# Fitting an antibody to a charged patch on a ribosomal protein

How can a binder cover an exposed phenylalanine while satisfying the positive and negative charges around it? That is the problem at this site on the ribosomal protein eL8/eL30/eS12/Gadd45 domain-containing protein of Staphylococcus felis. Every structure and binding effect described here is predicted by computation, not measured.

Target sequence: MNHQSFLNFLGIAMRAGKVKTGEAVILTELKKKQLKLVLIAKDASKNTQHQMINKCNTYQIPYRIVCDRFELGNALGKSARVNVGITDQGFAKKLISMIDE

Starting antibody Fv: VH: DVQLQESGPSLVKPSQTLSLTCSVTGDSITSDSWSWIRKFPGNRLEYMGYVPIDGSARYNPSLKSRISITRDTSKNQYYLDLNSVTTEDTATYYCANFGMEYWGQGTLVTVSA VL: DIVLTQSPATLSVTPGNSVSLSCRASQSVEKNLHWYQQKSHESPRLLIKAASTRESGIPSRFSGSGSGTDFTLSINSVETEDFGMYFCQQMAKFPITFGGGTKLEIK

This is the structural model for those sequences.
């Protein structure tokens, strides 16, 4: 994966209004089936990762463990972020393709 | 009841490598990310870096050319190596989990000729 | 690097009185600001996380407030076991940084 290109594209998704952050917000959007992808920081504890993965599996939303929380936060113009939700299918598909390459 | 314990030399000569071990009990080191922090004389704290669950450590830029943080999951230990030390590296070294809820007791390392 | 400036450097107080300790960040850390106590010959102890969330086991006389750049740790009715060093710490941006500390001592 080209790390910087991925983070730059994530920033584009944020500026387009297609990104949600915050555990409570992400859980609400999962229940509404408004999320198309959840990104989980690689420096989150195993328990934190598993809790979010279980929720994603429950609502059948794809997830990826990628980047540290500081990189994710910086890409969004924010402080560190442990969970990032993508609300648009087009952005989600592109981000997944960048991770899986 | 997670417990952390630092071990290693208390005296290191200038230009040598400072090597410390943190032994973790009560949980697997694969369940969290783990940090090294040091406290200088005069009560100044410096975050040195951490090793995440995937093992790819991240270092304070002020130290990245001299610092290495590694782990051995079979021993449930993680390590600090600080190269080319000077007397300015004299400090109490702490291991801690990433969220810093759990700290080791700290070990004083003096760098002196 | 985000610089955290703590004031005052030393705070002398008679047990039973209340105090406030200040931490100011050089740029916004949102609520990613944490408070630690360190007594002589002990490791740091997490008191408050995320600006205002008291850690389990921490007495209710400790409270935290603030967001962005200005943060306060308050100790109501200081007890003799409260004397020692207090540090703020941010986790908003890497590298993680600490304040210079406030020494709370008996008047």
């Amino acid at each position: 994966m080209n790390h910087q290109s991925f983070l730059n594209f994530l920033g584009i998704a944020m500026r387009a209004g297609k990104v949600k952050t915050g555990e409570a917000v992400i859980l609400t959007e999962l229940k509404k089936k408004q999320l198309k992808l959840v990104l989980i920081a690689k420096d989150a504890s195993k328990n934190t990762q598993h809790q979010m993965i279980n929720k994603c599996n429950t609502y059948q939303i794809p997830y990826r463990i990628v980047c540290d929380r500081f990189e994710l936060g910086n890409a969004l113009g924010k402080s560190a972020r442990v969970n990032v939700g993508i609300t648009d299918q087009g952005f989600a598909k592109k981000l997944i393709s960048m991770i899986d390459e | 009841d997670v417990q952390l314990q630092e071990s290693g030399p208390s005296l290191v000569k200038p230009s040598q490598t400072l090597s410390l071990t943190c032994s973790v009990t009560g949980d697997s080191i694969t369940s969290d990310s783990w940090s090294w922090i040091r406290k200088f004389p005069g009560n100044r704290l410096e975050y040195m870096g951490y090793v995440p669950i995937d093992g790819s450590a991240r270092y304070n830029p002020s130290l990245k050319s001299r610092i290495s943080i590694t782990r051995d999951t079979s021993k449930n230990q993680y390590y600090l190596d600080l190269n080319s030390v000077t007397t300015e590296d004299t400090a109490t070294y702490y291991c801690a989990n990433f969220g810093m809820e759990y700290w080791g007791q700290g070990t004083l390392v003096t760098v002196s000729a | 690097d985000i610089v955290l400036t703590q004031s005052p450097a030393t705070l002398s107080v008679t047990p039973g009185n209340s105090v406030s300790l200040s931490c100011r960040a050089s740029q916004s850390v949102e609520k990613n600001l944490h408070w630690y106590q360190q007594k002589s010959h002990e490791s740091p102890r997490l008191l408050i996380k995320a600006a205002s969330t008291r850690e389990s086991g921490i007495p209710s006389r400790f409270s935290g407030s603030g967001s962005g750049t200005d943060f306060t740790l308050s100790i109501n009715s200081v007890e003799t076991e409260d004397f020692g060093m207090y540090f703020c710490q941010q986790m908003a941006k890497f590298p993680i940084t600490f304040g210079g500390g406030t020494k709370l001592e008996i008047k």

Numbering runs sequentially along each chain. Each step modifies the best design so far, the incumbent.

## The polar rim

Light-chain E30 forms a salt bridge with target R81 and hydrogen-bonds to S79, while light-chain A92 rests against S79 and bonds to the A80 backbone. What do E30G and A92S do? The modelled interaction gets much weaker. Serine keeps the backbone bond but loses the packing, and glycine makes no lasting contact. The missing charge pair is a likely cause.

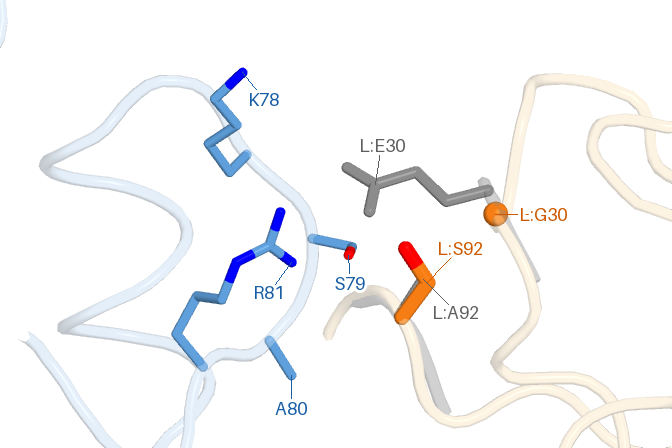
Light-chain A92S and E30G near target S79, A80 and R81, with old side chains gray, new ones orange and target residues blue. The close-ups each come from a single predicted structure, whose polar contacts are dashed; the text counts only contacts that most of the models share.

Heavy-chain D54 pairs with target K42, and light-chain F94 lies against target F70. How do the amides of D54N and F94Q compare? They give a far poorer predicted binder. N54 hydrogen-bonds to target Q49 and the K42 backbone, and Q94 still meets F70, but these contacts probably cannot replace a salt bridge and a nonpolar ring.

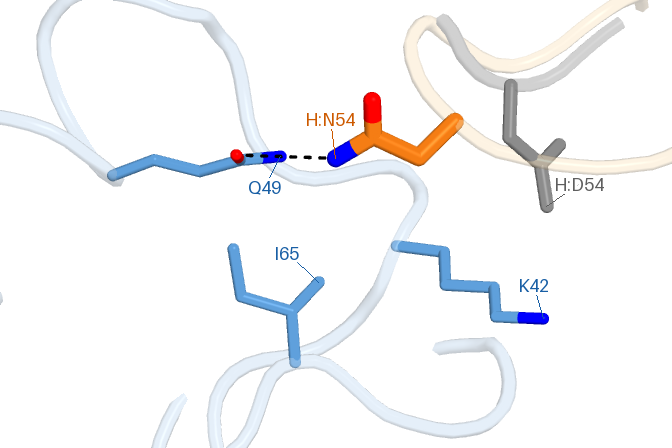
Heavy-chain D54N with target K42, Q49 and I65.

Heavy-chain S31 shares a backbone hydrogen bond with target K46, and light-chain K93 bonds to target N74 and K78. What follows from S31L and K93N? Predicted binding hardly changes, so the incumbent stays. Leucine adds packing against K46, while asparagine gives up the lysine's bonds. The effects may cancel, or both may be small.

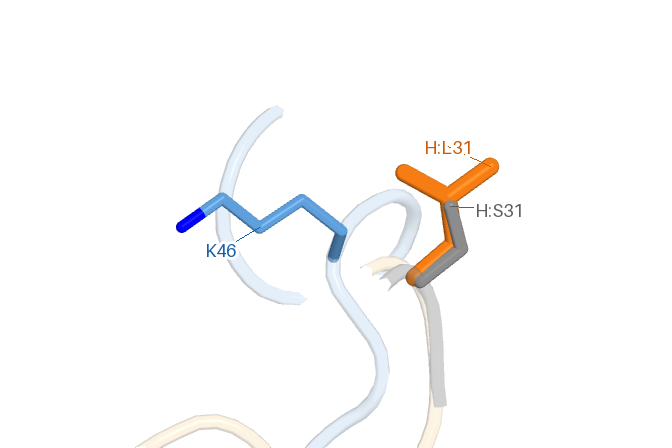
Heavy-chain S31L beside target K46.

Heavy-chain P52 touches target D43. What if P52F accompanies light-chain F94W, enlarging the ring against target F70? The modelled interaction stays about level, and neither substitution is kept. F52 spreads across target K42, D43 and D68, and W94 holds the F70 contact, but heavy-chain S33 loses its bond to the D43 backbone. Gains and losses may balance.

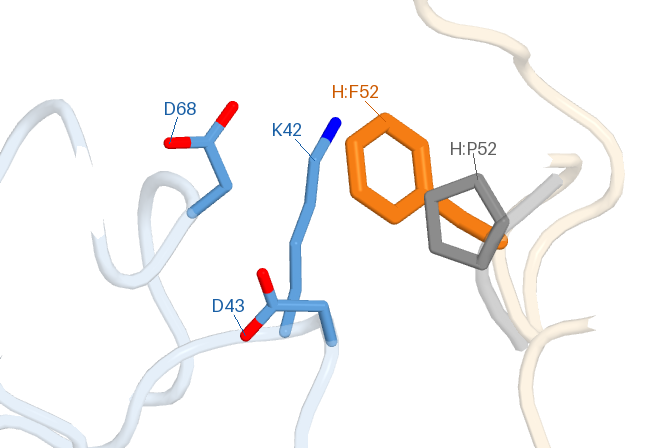
Heavy-chain P52F with target K42, D43 and D68.

What about heavy-chain S31F, at the backbone bond to target K46, with light-chain E30Q, opposite target R81? Predicted binding is far weaker. F31 adds contact with K46, and Q30 hydrogen-bonds to target S79 and R81 without a salt bridge. Together with the glycine variant, this suggests that the charge of E30 matters.

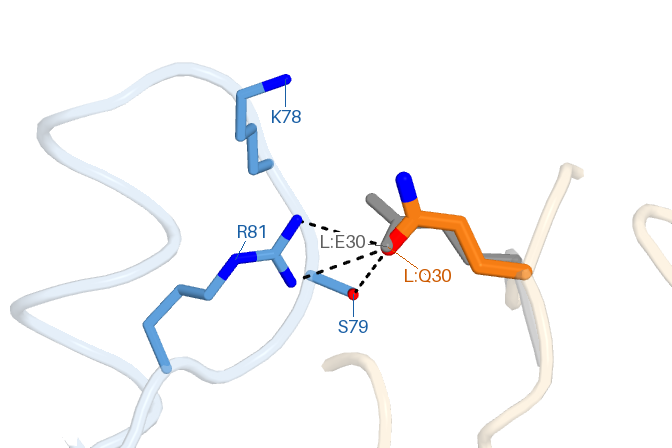
Light-chain E30Q with target K78, S79 and R81.

## The aromatic centre and its neighbours

Heavy-chain Y50 hydrogen-bonds to target D43 and touches F70, while heavy-chain F98 covers target R69 and F70. Where do Y50P and F98R lead? The result is a much poorer predicted binder. R98 pairs with D43, but P50 loses contact, the antibody shifts, and heavy-chain S31 and S33 lose their bonds. Stripping aromatic cover from F70 probably contributes.

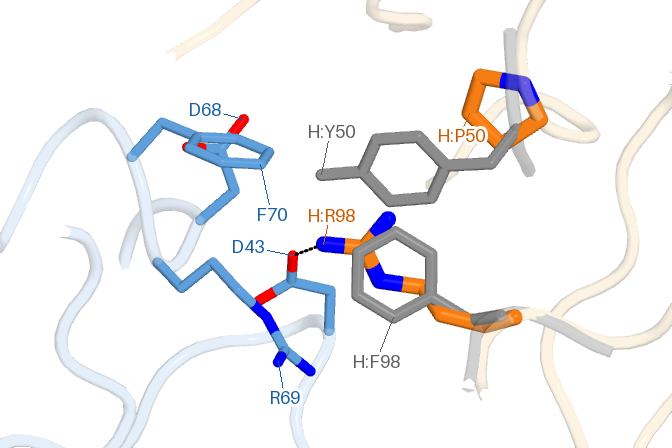
Heavy-chain F98R and Y50P with target D43, D68, R69 and F70.

Heavy-chain D32 only grazes target S45, whereas heavy-chain D54 pairs with target K42. How do D32I and D54E fare? The modelled interaction weakens. I32 remains marginal, and E54 touches K42 without a salt bridge, perhaps because the longer side chain misplaces its charge.

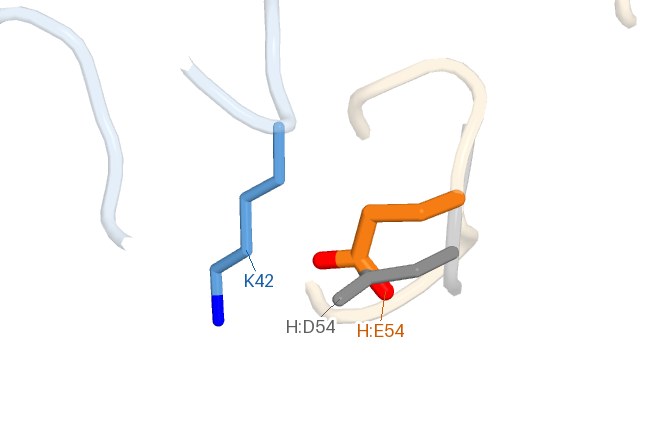
Heavy-chain D54E beside target K42.

Heavy-chain I53 lies along target S45 and K46, and heavy-chain F98 along R69 and F70. What happens with I53E and F98P? Predicted binding falls sharply. The complex cannot be modelled reliably, so contacts offer no explanation, though proline removes a ring and could distort the loop.

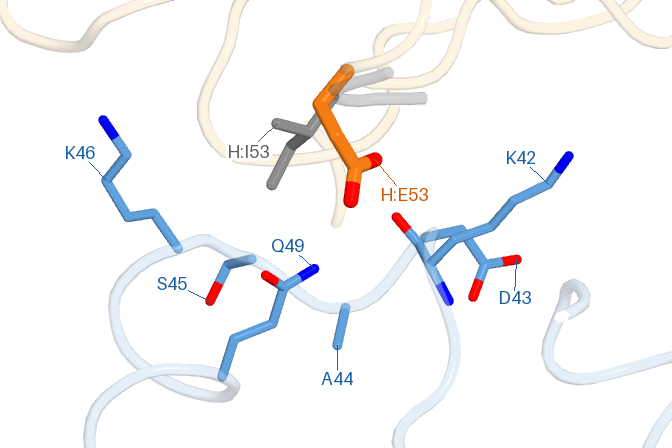
Heavy-chain I53E, laid onto the incumbent's pose, near target K42, S45, K46 and Q49.

Suppose heavy-chain P52F returns beside target D43, now with M100G at a heavy-chain position lacking steady target contact? The modelled interaction gets stronger, and this design becomes the incumbent. F52 again spans target K42, D43 and D68, while G100 makes no lasting contact. Glycine may help the loop settle, or light-chain F94W may have masked a benefit of F52 earlier. This step cannot separate those readings.

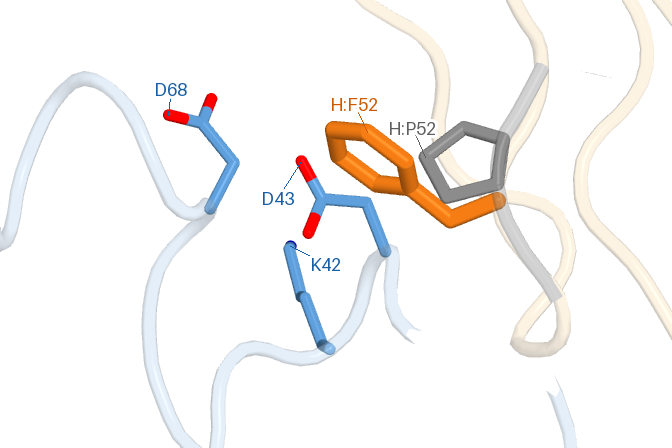
Heavy-chain P52F among target K42, D43 and D68.

Heavy-chain F52 now covers that patch, and light-chain A92 sits against target S79 and A80. What comes of F52D and A92W? The variant is a far poorer predicted binder, with no dependable placement. Aspartate may repel target D43 and D68, and tryptophan may crowd the target backbone.

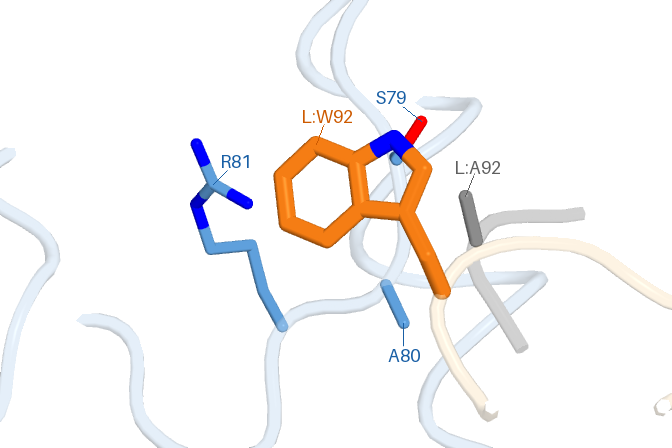
Light-chain A92W with target S79, A80 and R81.

Heavy-chain R58 forms a salt bridge with target D68. What if R58Y joins heavy-chain D32K, at the fringe near target S45? The modelled interaction becomes much weaker, and its geometry is uncertain. Losing the charge pair could be responsible, as could reversing the charge at position 32.

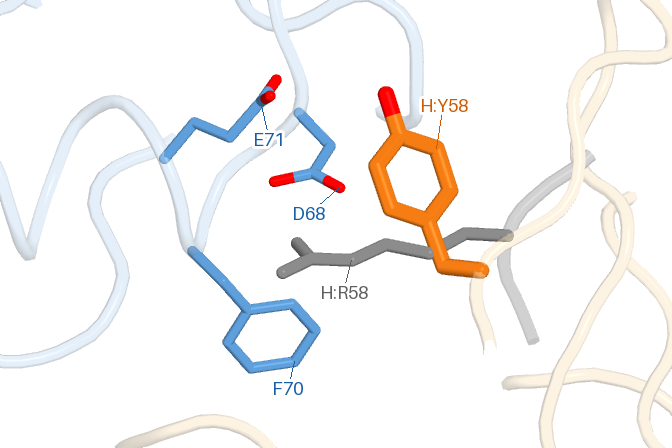
Heavy-chain R58Y with target D68, F70 and E71.

Heavy-chain Y50 and light-chain F94 both meet target F70, and the tyrosine also bonds to D43. How does the site respond to Y50S and F94I? Predicted binding drops steeply, and no trustworthy arrangement emerges. The smaller side chains plausibly leave F70 poorly enclosed.

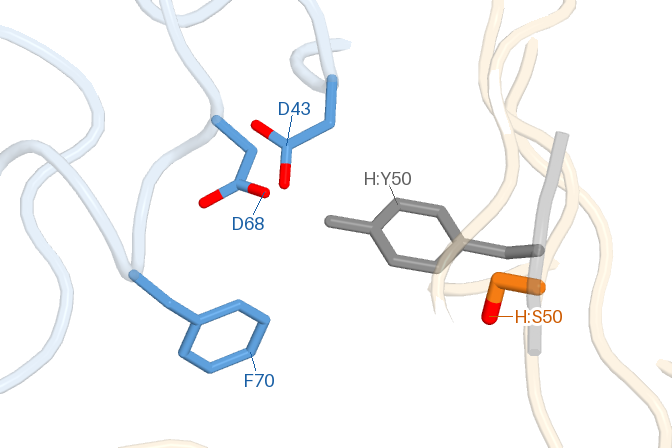
Heavy-chain Y50S with target D43, D68 and F70.

## The flanking loops

Target K42 forms a salt bridge with heavy-chain D54 and a hydrogen bond with heavy-chain S56. What do D54P and S56D bring? They yield a better predicted binder, and both enter the incumbent. D56 takes over the salt bridge, while P54 only brushes K42. Elsewhere in the heavy chain, S33 regains its bond to target D43, lost when F52 arrived, R58 reaches F70, and I53 trades S45 and K46 for K42. Proline may steady the loop while the relocated acid preserves the charge pair.

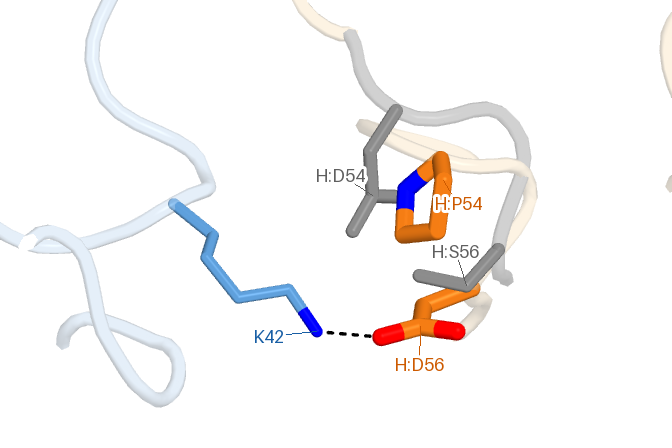
Heavy-chain S56D and D54P beside target K42.

With heavy-chain F52 across target K42, D43 and D68, and light-chain F94 on F70, what do F52Y and F94M change? The modelled interaction gets weaker. Methionine still meets F70, but Y52 loses D68, and heavy-chain D56 loses its salt bridge. The added hydroxyl may disturb the local fit, though losing the light-chain ring could also matter.

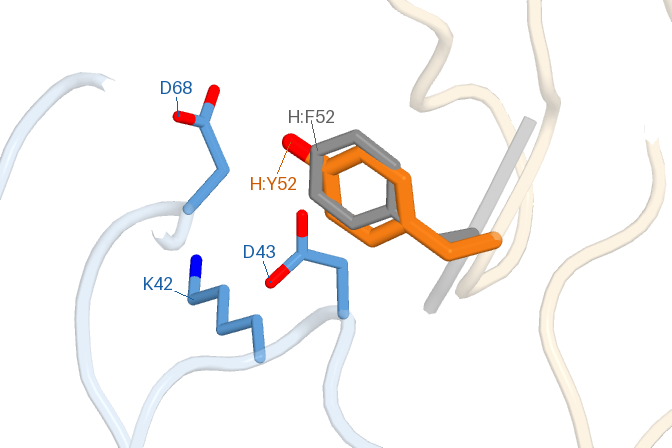
Heavy-chain F52Y with target K42, D43 and D68.

Heavy-chain R58 engages target D68 and F70, while light-chain N32 skims target A80. How do R58S and N32F perform? This design is a poorer predicted binder. S58 hydrogen-bonds to D68 and F32 leans on target S79, apparently too little to replace arginine's charge and reach.

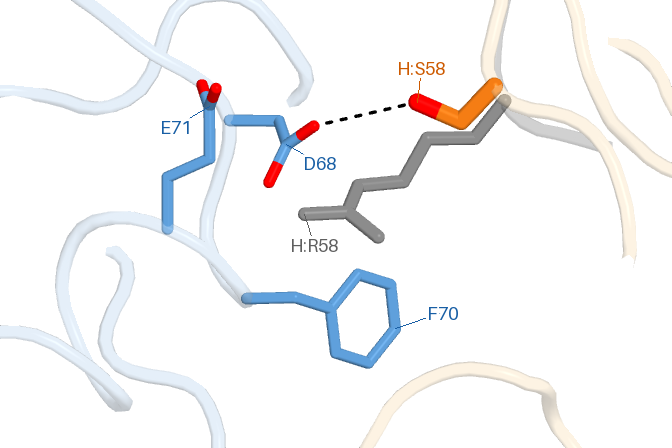
Heavy-chain R58S with target D68, F70 and E71.

Heavy-chain D32 hardly reaches target S45, and light-chain A92 bonds to the target A80 backbone. What is the effect of D32F and A92L? Predicted binding is much weaker, with no reliable complex to inspect. Serine, tryptophan and leucine at light-chain 92 all appear in poorer designs, hinting at a snug fit for alanine, although none is tested alone.

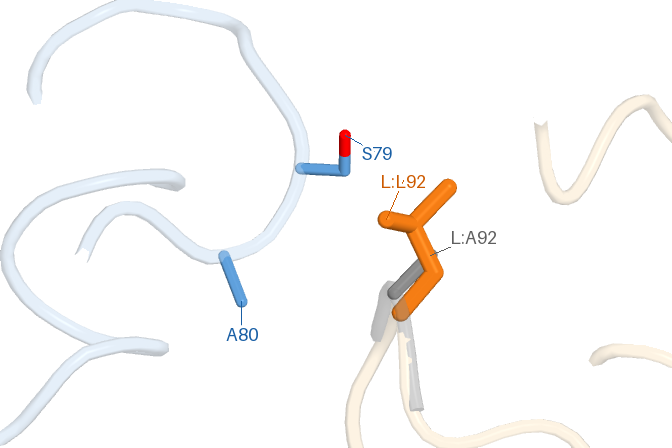
Light-chain A92L with target S79 and A80.

## The whole interface

The best design carries heavy-chain P52F, D54P, S56D and M100G, with the light chain unchanged. It is a far better predicted binder than the starting antibody, and its interface is modelled with confidence.

Final sequence: VH: DVQLQESGPSLVKPSQTLSLTCSVTGDSITSDSWSWIRKFPGNRLEYMGYVFIPGDARYNPSLKSRISITRDTSKNQYYLDLNSVTTEDTATYYCANFGGEYWGQGTLVTVSA VL: DIVLTQSPATLSVTPGNSVSLSCRASQSVEKNLHWYQQKSHESPRLLIKAASTRESGIPSRFSGSGSGTDFTLSINSVETEDFGMYFCQQMAKFPITFGGGTKLEIK

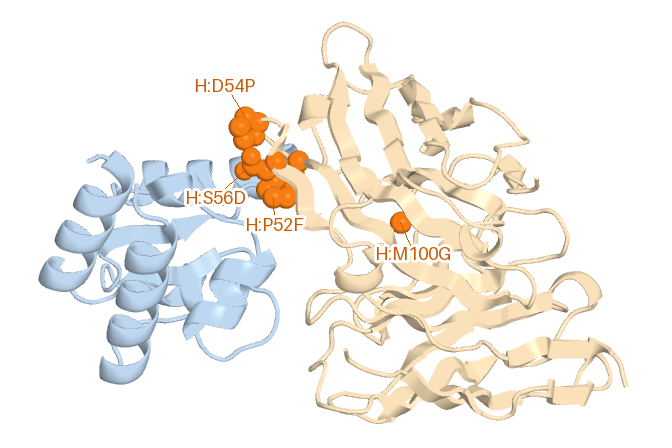
The final complex, with the target pale blue, the binder pale orange and side chains that differ from the start as orange spheres.

What does this target want? Because substitutions come in pairs, individual preferences remain inferences. The predictions favor a nonpolar enclosure for target F70, built from heavy-chain Y50 and F98 and light-chain F94 and I96, with heavy-chain F52 covering target K42, D43 and D68. Around that centre they favor precisely placed opposite charges: heavy-chain D56 for target K42, heavy-chain R58 for D68, and light-chain E30 for R81. Heavy-chain S31 and S33 and a small light-chain A92 supply hydrogen bonds to the target backbone, while heavy-chain P54 and G100 may help through loop shape.

The predictions disfavor shrinking the rings around F70, removing a salt bridge without rebuilding it, adding polarity at heavy-chain 52 and adding bulk at light-chain 92. Even heavy-chain D32 deserves caution: it scarcely meets the target, yet every design that replaces it is a poorer predicted binder.